Nanobody variants against a DP-EP family protein

A serine on one strand of the target, a DP-EP family protein from Oxalobacteraceae, lay at the heart of the modelled site, among hydrophobic strand residues and charged loops. The structures and effects on binding described here came from prediction, so they are presumably sensible estimates, but none was measured.

Target sequence: MSKLTASTQFLNVLVQVKPGTKPGTQYTVQTAPAIPYVTQPDTVINYQIYDTSGFDIVFTGVTVVPADNDQLSPASVSISGKQLTFTDANTKSITFNIILNFKDKDGVEFSHDPQIQNDPQS

Starting nanobody: EVQLVESGGGLVQPGGSLTLSCAASGFTFSDFEMAWYRQAPGKKRELVAAILDDGGTTYMDSVKGRFTISRDNAKNSVYLQMNSLRAEDTAVYYCARLGVGEYAQISWGQGTLVTVSS

Predicted complex (target, then binder):
């Protein structure tokens, strides 16, 4: 019998949502890391809403630029709305803009555009 | 104060073309990604196209090859060229400034109506 070995890279990106400090802005968004750096083929990438300062925030989706990139799978939002997950083939050295979309319990929509950087050579 | 003012909507026959314009003010336009959304009666607002501050673009599948988003940073404007219009494209179209970091809330224009009808 052969022995199965799990080898898939997982990158977890923490998302923090804080009260906004600018007029007319209700929220500020930060991620850690700010720019995920993908070094392994077929990497699983997860964005986790970690700290929302007590606000009830969920993902509503993602928009990827460039859209026809052949690297990123469609994203899935967890049932709780607190996780957003996709895979990255990482066969090309390319940088993506990942426009993360959110809403609060009152339907206020907001977004944040972190980048993802592929490095298939490392 | 962020202001986004759309124009160019109207009535057009199927197969026709329209150009939507959005004049932006109250922020450093070249620092932000911009988008066009649309909302048909009884439906959720949906992303039509987005353009990054560096000019990269993305489109919803049903408009690819028919619509083109562009921006002119000197005029603080974003445009949507709509060709080969179909009845399903009938909606109110909104210009949006997408959120990032300290400015995470999406800013919306008031909308311009596009009606595609024979």
């Amino acid at each position: 019998m052969s022995k199965l070995t799990a080898s898939t890279q997982f990158l977890n990106v923490l998302v923090q949502v804080k009260p906004g400090t600018k007029p007319g802005t209700q929220y500020t968004v930060q991620t850690a890391p700010a720019i995920p750096y993908v070094t392994q083929p077929d990497t699983v990438i997860n964005y986790q809403i970690y700290d929302t300062s007590g606000f009830d925030i969920v993902f509503t989706g993602v928009t990827v630029v460039p859209a026809d990139n052949d690297q990123l799978s469609p994203a899935s939002v967890s049932i709780s709305g607190k996780q957003l997950t996709f895979t990255d083939a990482n066969t090309k050295s390319i940088t993506f803009n990942i426009i993360l979309n959110f809403k609060d319990k009152d339907g206020v929509e907001f977004s944040h555009d972190p980048q993802i950087q592929n490095d298939p050579q490392s | 104060e962020v202001q986004l003012v759309e124009s160019g909507g109207g009535l057009v026959q199927p197969g026709g073309s329209l150009t939507l314009s959005c004049a932006a003010s109250g922020f450093t336009f070249s620092d932000f990604e911009m988008a066009w959304y649309r909302q048909a009666p009884g439906k959720k607002r949906e992303l039509v196209a987005a353009i990054l501050d560096d000019g990269g673009t993305t489109y919803m599948d049903s408009v690819k090859g028919r619509f083109t988003i562009s921006r002119d940073n000197a005029k603080n404007s974003v445009y949507l060229q709509m060709n080969s219009l179909r009845a399903e494209d009938t909606a109110v179209y909104y210009c949006a400034r997408l959120g990032v970091g300290e400015y995470a809330q999406i800013s919306w224009g008031q909308g311009t109506l596009v009606t595609v009808s024979s």

Numbering is sequential along each chain and follows no antibody scheme. In the starting design, which served as the first lead, CDR3 ran along target residues E109 to H112 and reached across to K22, Y27 and V29. CDR2 lay over the target's V65, and CDR1 faced its D113.

E102Q, in CDR3, was predicted to diminish binding greatly. The glutamate had formed a salt bridge with the target's K22, and the glutamine variant could not be placed reliably. Since the two side chains are similar in size, the lost charge was the likely cause.

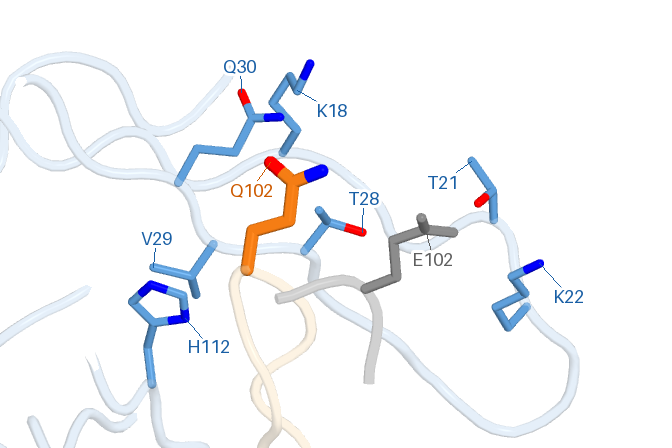
E102Q overlaid on the earlier pose, with the old side chain gray, the new one orange, and target residues including K22, T28 and H112 blue. Dashes in these pictures mark polar contacts in a single prediction; the discussion ignores those that don't recur across predictions.

G101W ranked far worse than the current lead. The backbone of this CDR3 glycine had hydrogen-bonded to the target's V29 backbone and to H112. With tryptophan, no trustworthy complex emerged, perhaps because such a close approach left no room for a large ring.

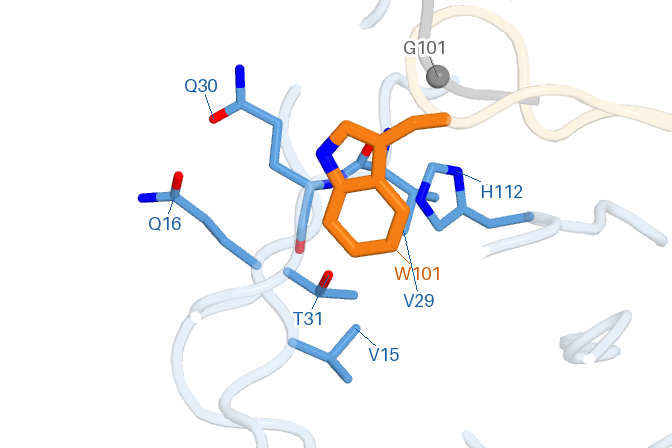
G101W superimposed on the earlier pose, with target V29, Q30 and H112.

With Y103M, the modelled interaction became much weaker. The CDR3 tyrosine had rested against the target's K22, whereas methionine left the binding mode uncertain. A flat aromatic ring may support the long lysine side chain better than a flexible thioether does.

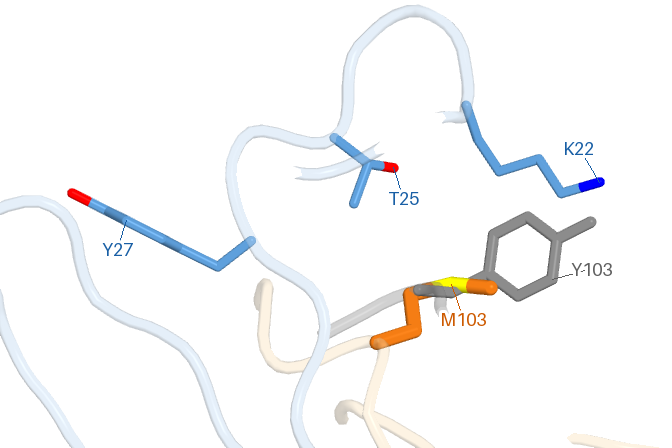
Y103M laid over the earlier pose, beside target K22, T25 and Y27.

The L98Y variant was expected to be a far weaker binder. Leucine, at the start of CDR3, had made hydrophobic contact with the target's I99. The variant had no dependable placement, possibly because tyrosine was too long and rigid for that space.

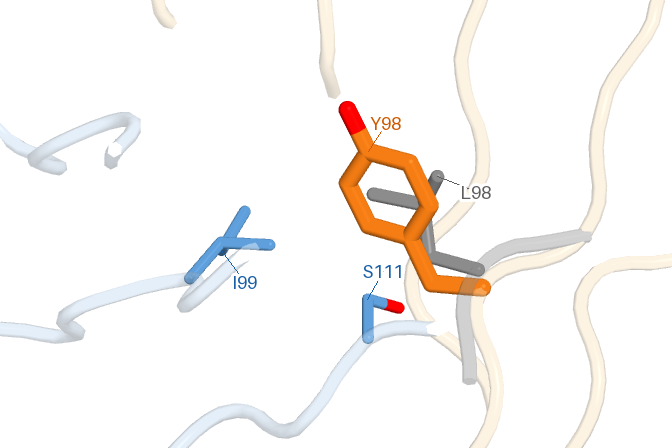
L98Y on the earlier design's pose, with target I99 and S111.

E33N, in CDR1, was predicted to boost binding greatly, and this variant became the current lead. Glutamate had pressed its negative charge against the target's D113, while neutral asparagine hydrogen-bonded to it. Trading repulsion for a hydrogen bond probably explained the gain. The binder's T58 also picked up contact with target T63, as did its V100 with D113.

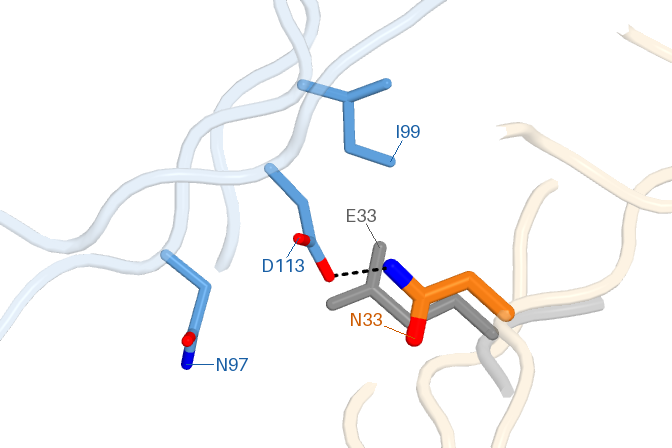
E33N with target residues N97, I99 and D113.

L98Q, made with N33 in place, ranked worse. Where the binder's leucine had sat against the target's I99, glutamine only grazed I99 and S111. Together with the tyrosine result, this suggested a preference for a medium-sized aliphatic side chain.

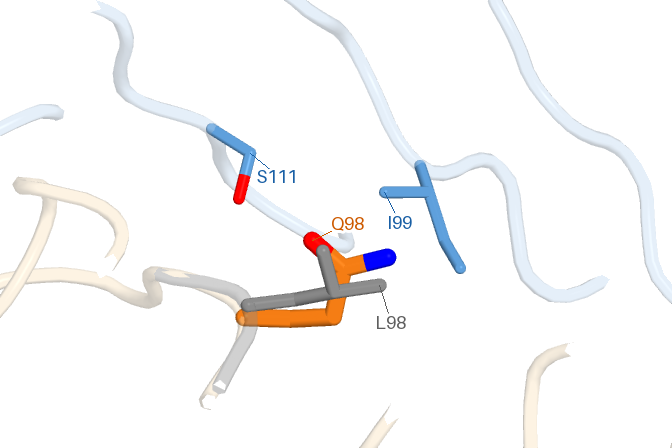
L98Q beside target I99 and S111.

A104W was predicted to be highly damaging. This CDR3 alanine had nestled among the target's Y27, V29 and F110 while its backbone paired with that of S111. Tryptophan left the complex poorly defined, and its bulk probably could not fit without pushing the backbones apart.

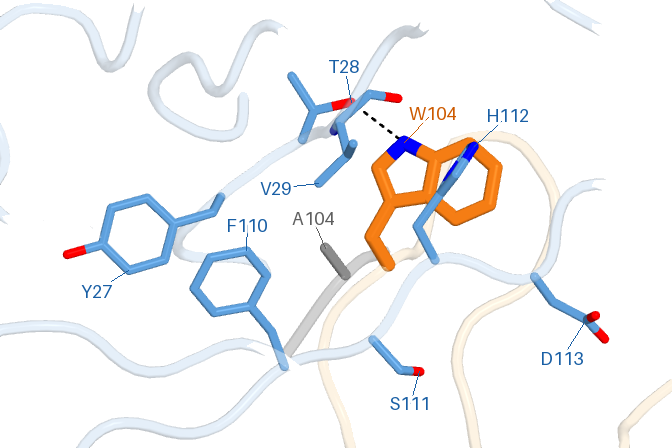
A104W among target Y27, V29, F110 and S111.

At the same position, A104F made the modelled interaction far weaker. Alanine's snug contacts with the target's Y27, V29 and F110 gave way to an unreliable arrangement. Aromatic neighbours might seem to invite another ring, but both substitutions pointed to a shortage of space.

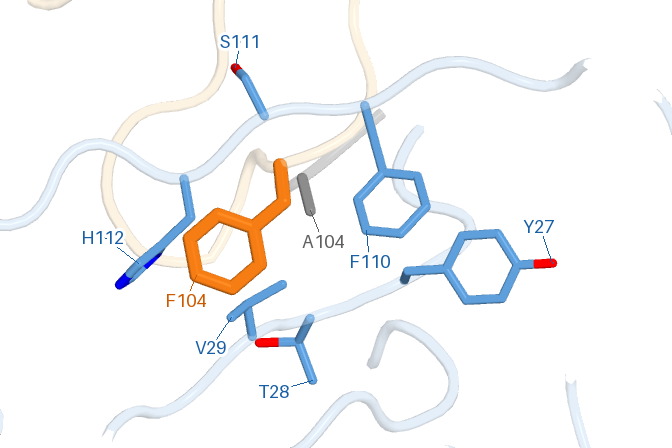
A104F with target Y27, V29 and F110.

T58K, in CDR2, ranked much worse. Threonine had lain against the target's T63 and V65, and the lysine variant found no convincing position on the target. A long, charged side chain was probably a poor match for this uncharged patch.

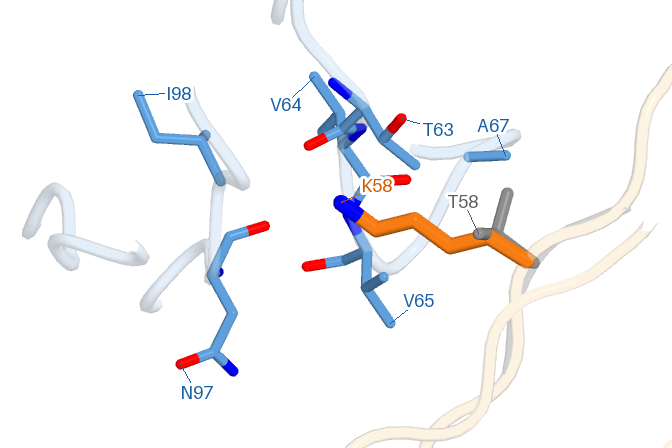
T58K overlaid on the earlier pose, near target T63, V65 and N97.

T58V was expected to give a weaker binder. Valine touched the target's T63 and V65 just as threonine had, so the contacts did not explain the drop. The two have nearly the same shape, which hinted at some role for the hydroxyl.

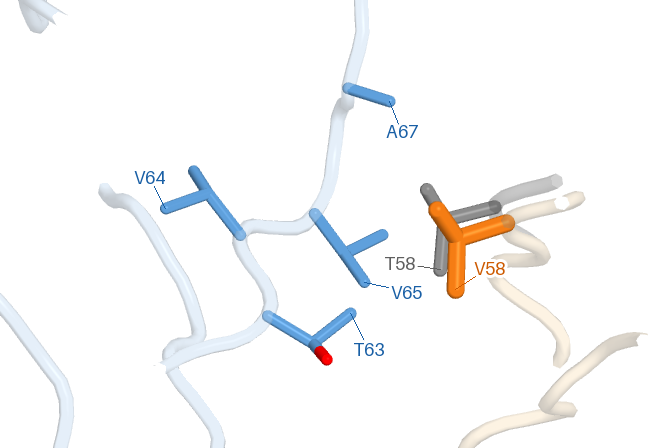
T58V next to target T63, V64, V65 and A67.

Y103S was predicted to diminish binding sharply. Without the tyrosine that had leaned on the target's K22, the nanobody's placement became doubtful. Neither serine's hydroxyl nor methionine's hydrophobic chain had stood in for tyrosine, suggesting that the ring mattered.

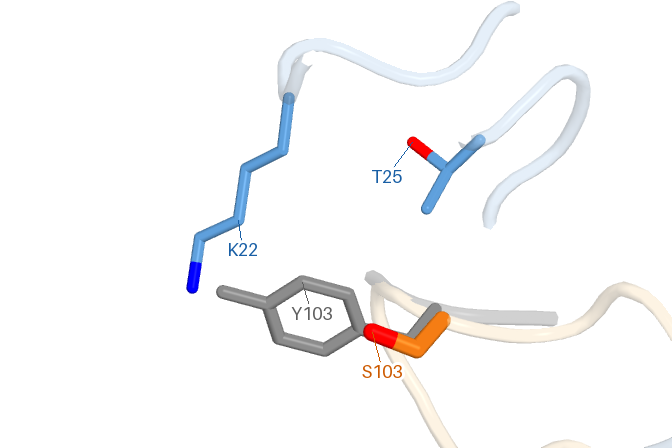
Y103S with target K22 and T25.

With V100T, in CDR3, the modelled interaction got stronger, and the change joined E33N in the current lead. Valine had made a backbone hydrogen bond with the target's S111 and rested against D113; threonine instead hydrogen-bonded to D113. A hydroxyl probably suited that carboxylate better than a methyl group did. The gain came even though the binder's Q105 lost contact with target V108.

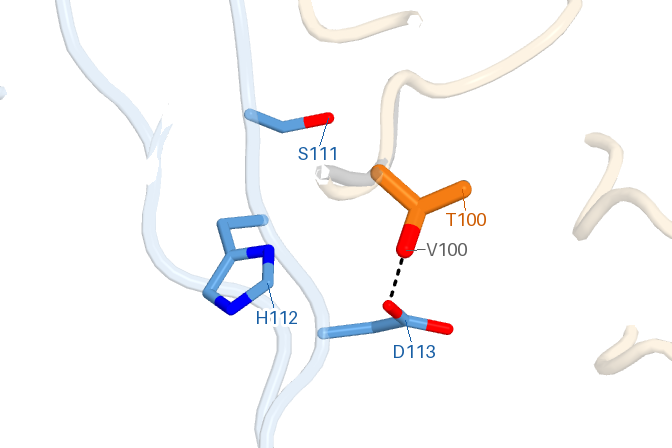
V100T alongside target S111, H112 and D113.

G101S ranked worse than this lead. Serine kept the backbone bonds to the target's V29 and H112 and added a side-chain bond to the V29 backbone. The binder's Q105 and W108 also gained contact with target V108 and E109, respectively. However, its T100 lost the bond to target D113, and its E102 lost both packing and the salt bridge with K22. Even a small side chain here seemed to shift the loop at its neighbours' expense.

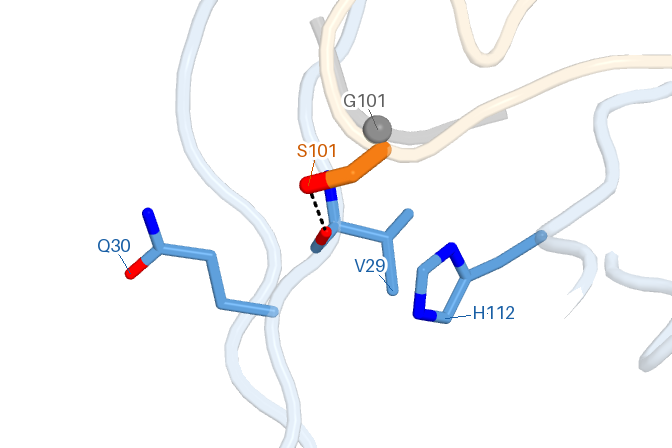
G101S with target V29, Q30 and H112.

G99N was predicted to be severely damaging. This CDR3 glycine had hydrogen-bonded through its backbone to the target's S111, and the asparagine variant yielded no credible binding mode. The loop may have needed glycine's small size or its unusual backbone freedom.

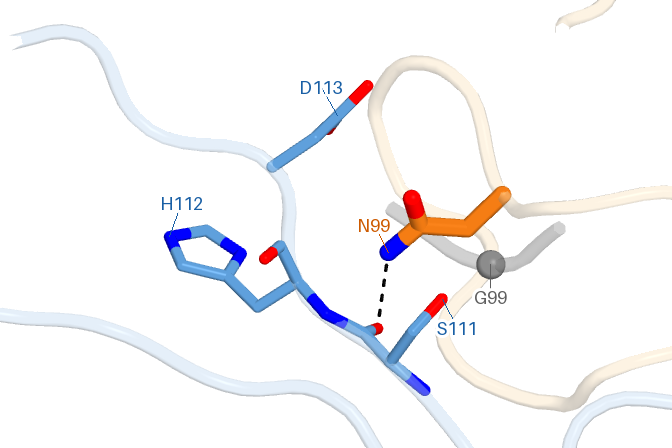
G99N near target S111, H112 and D113.

The CDR2 variant L52R was expected to be a much weaker binder. Arginine kept leucine's contacts with the target's V65 and N97 and added a hydrogen bond to N97, so the contacts alone did not account for the result. One possibility was the cost of partly burying a charge beside valine.

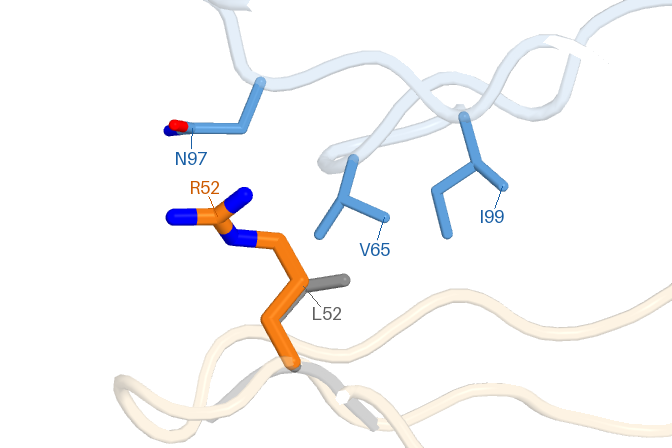
L52R with target V65, N97 and I99.

I106H weakened the modelled interaction. Like isoleucine, histidine at this CDR3 position paired with the backbone of the target's E109 and lay along E109, F110 and S111. It added a hydrogen bond to S111, and the binder's W108 gained contact with E109. Those contacts gave no reason for the loss, although isoleucine's hydrophobicity and preference for an extended backbone may have mattered.

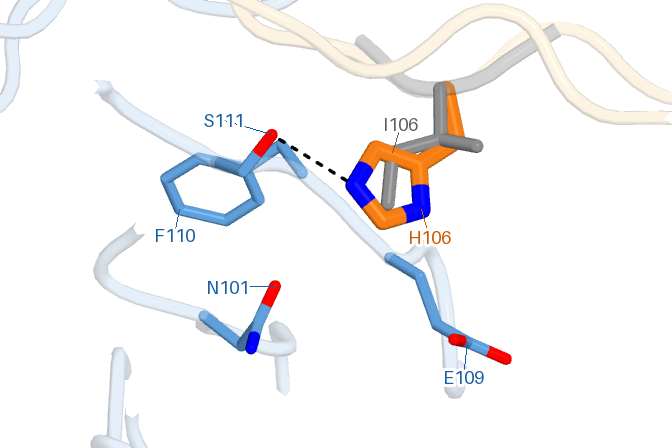
I106H beside target N101, E109, F110 and S111.

The best design overall was E33N/V100T, which ranked far better than the start and had a confidently predicted interface.

Final nanobody: EVQLVESGGGLVQPGGSLTLSCAASGFTFSDFNMAWYRQAPGKKRELVAAILDDGGTTYMDSVKGRFTISRDNAKNSVYLQMNSLRAEDTAVYYCARLGTGEYAQISWGQGTLVTVSS

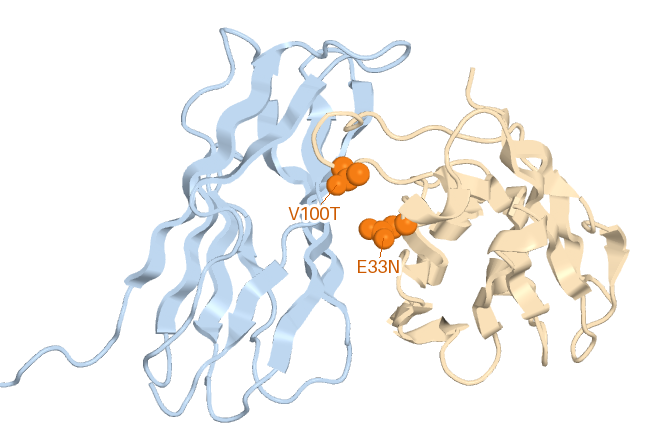
The whole final complex, with the target pale blue, the binder pale orange and the E33N/V100T side chains as orange spheres.

Against this target, the predictions favored neutral hydrogen-bond donors facing D113, namely asparagine at binder position 33 and threonine at 100. CDR3 carried most of the interface, with backbone hydrogen bonds to the target's Y27, V29, E109, S111 and H112. That close fit was best served by glycine at binder positions 99 and 101, alanine at 104 and isoleucine at 106. The target's K22 was best matched by the binder's acidic E102 and aromatic Y103.

Over the target's I99 and V65, the predictions preferred leucine at binder positions 98 and 52 and threonine at 58. In the final model, framework residues R45 and K64 formed salt bridges with target E109 and D68, and framework L47 touched target T63, though none of these was varied.

The predictions argued against a negative charge beside the target's D113, added bulk where CDR3 approached closely, and long basic side chains over V65. An extra hydrogen bond was not enough to recommend a change, since G101S, L52R and I106H each added one and still ranked worse.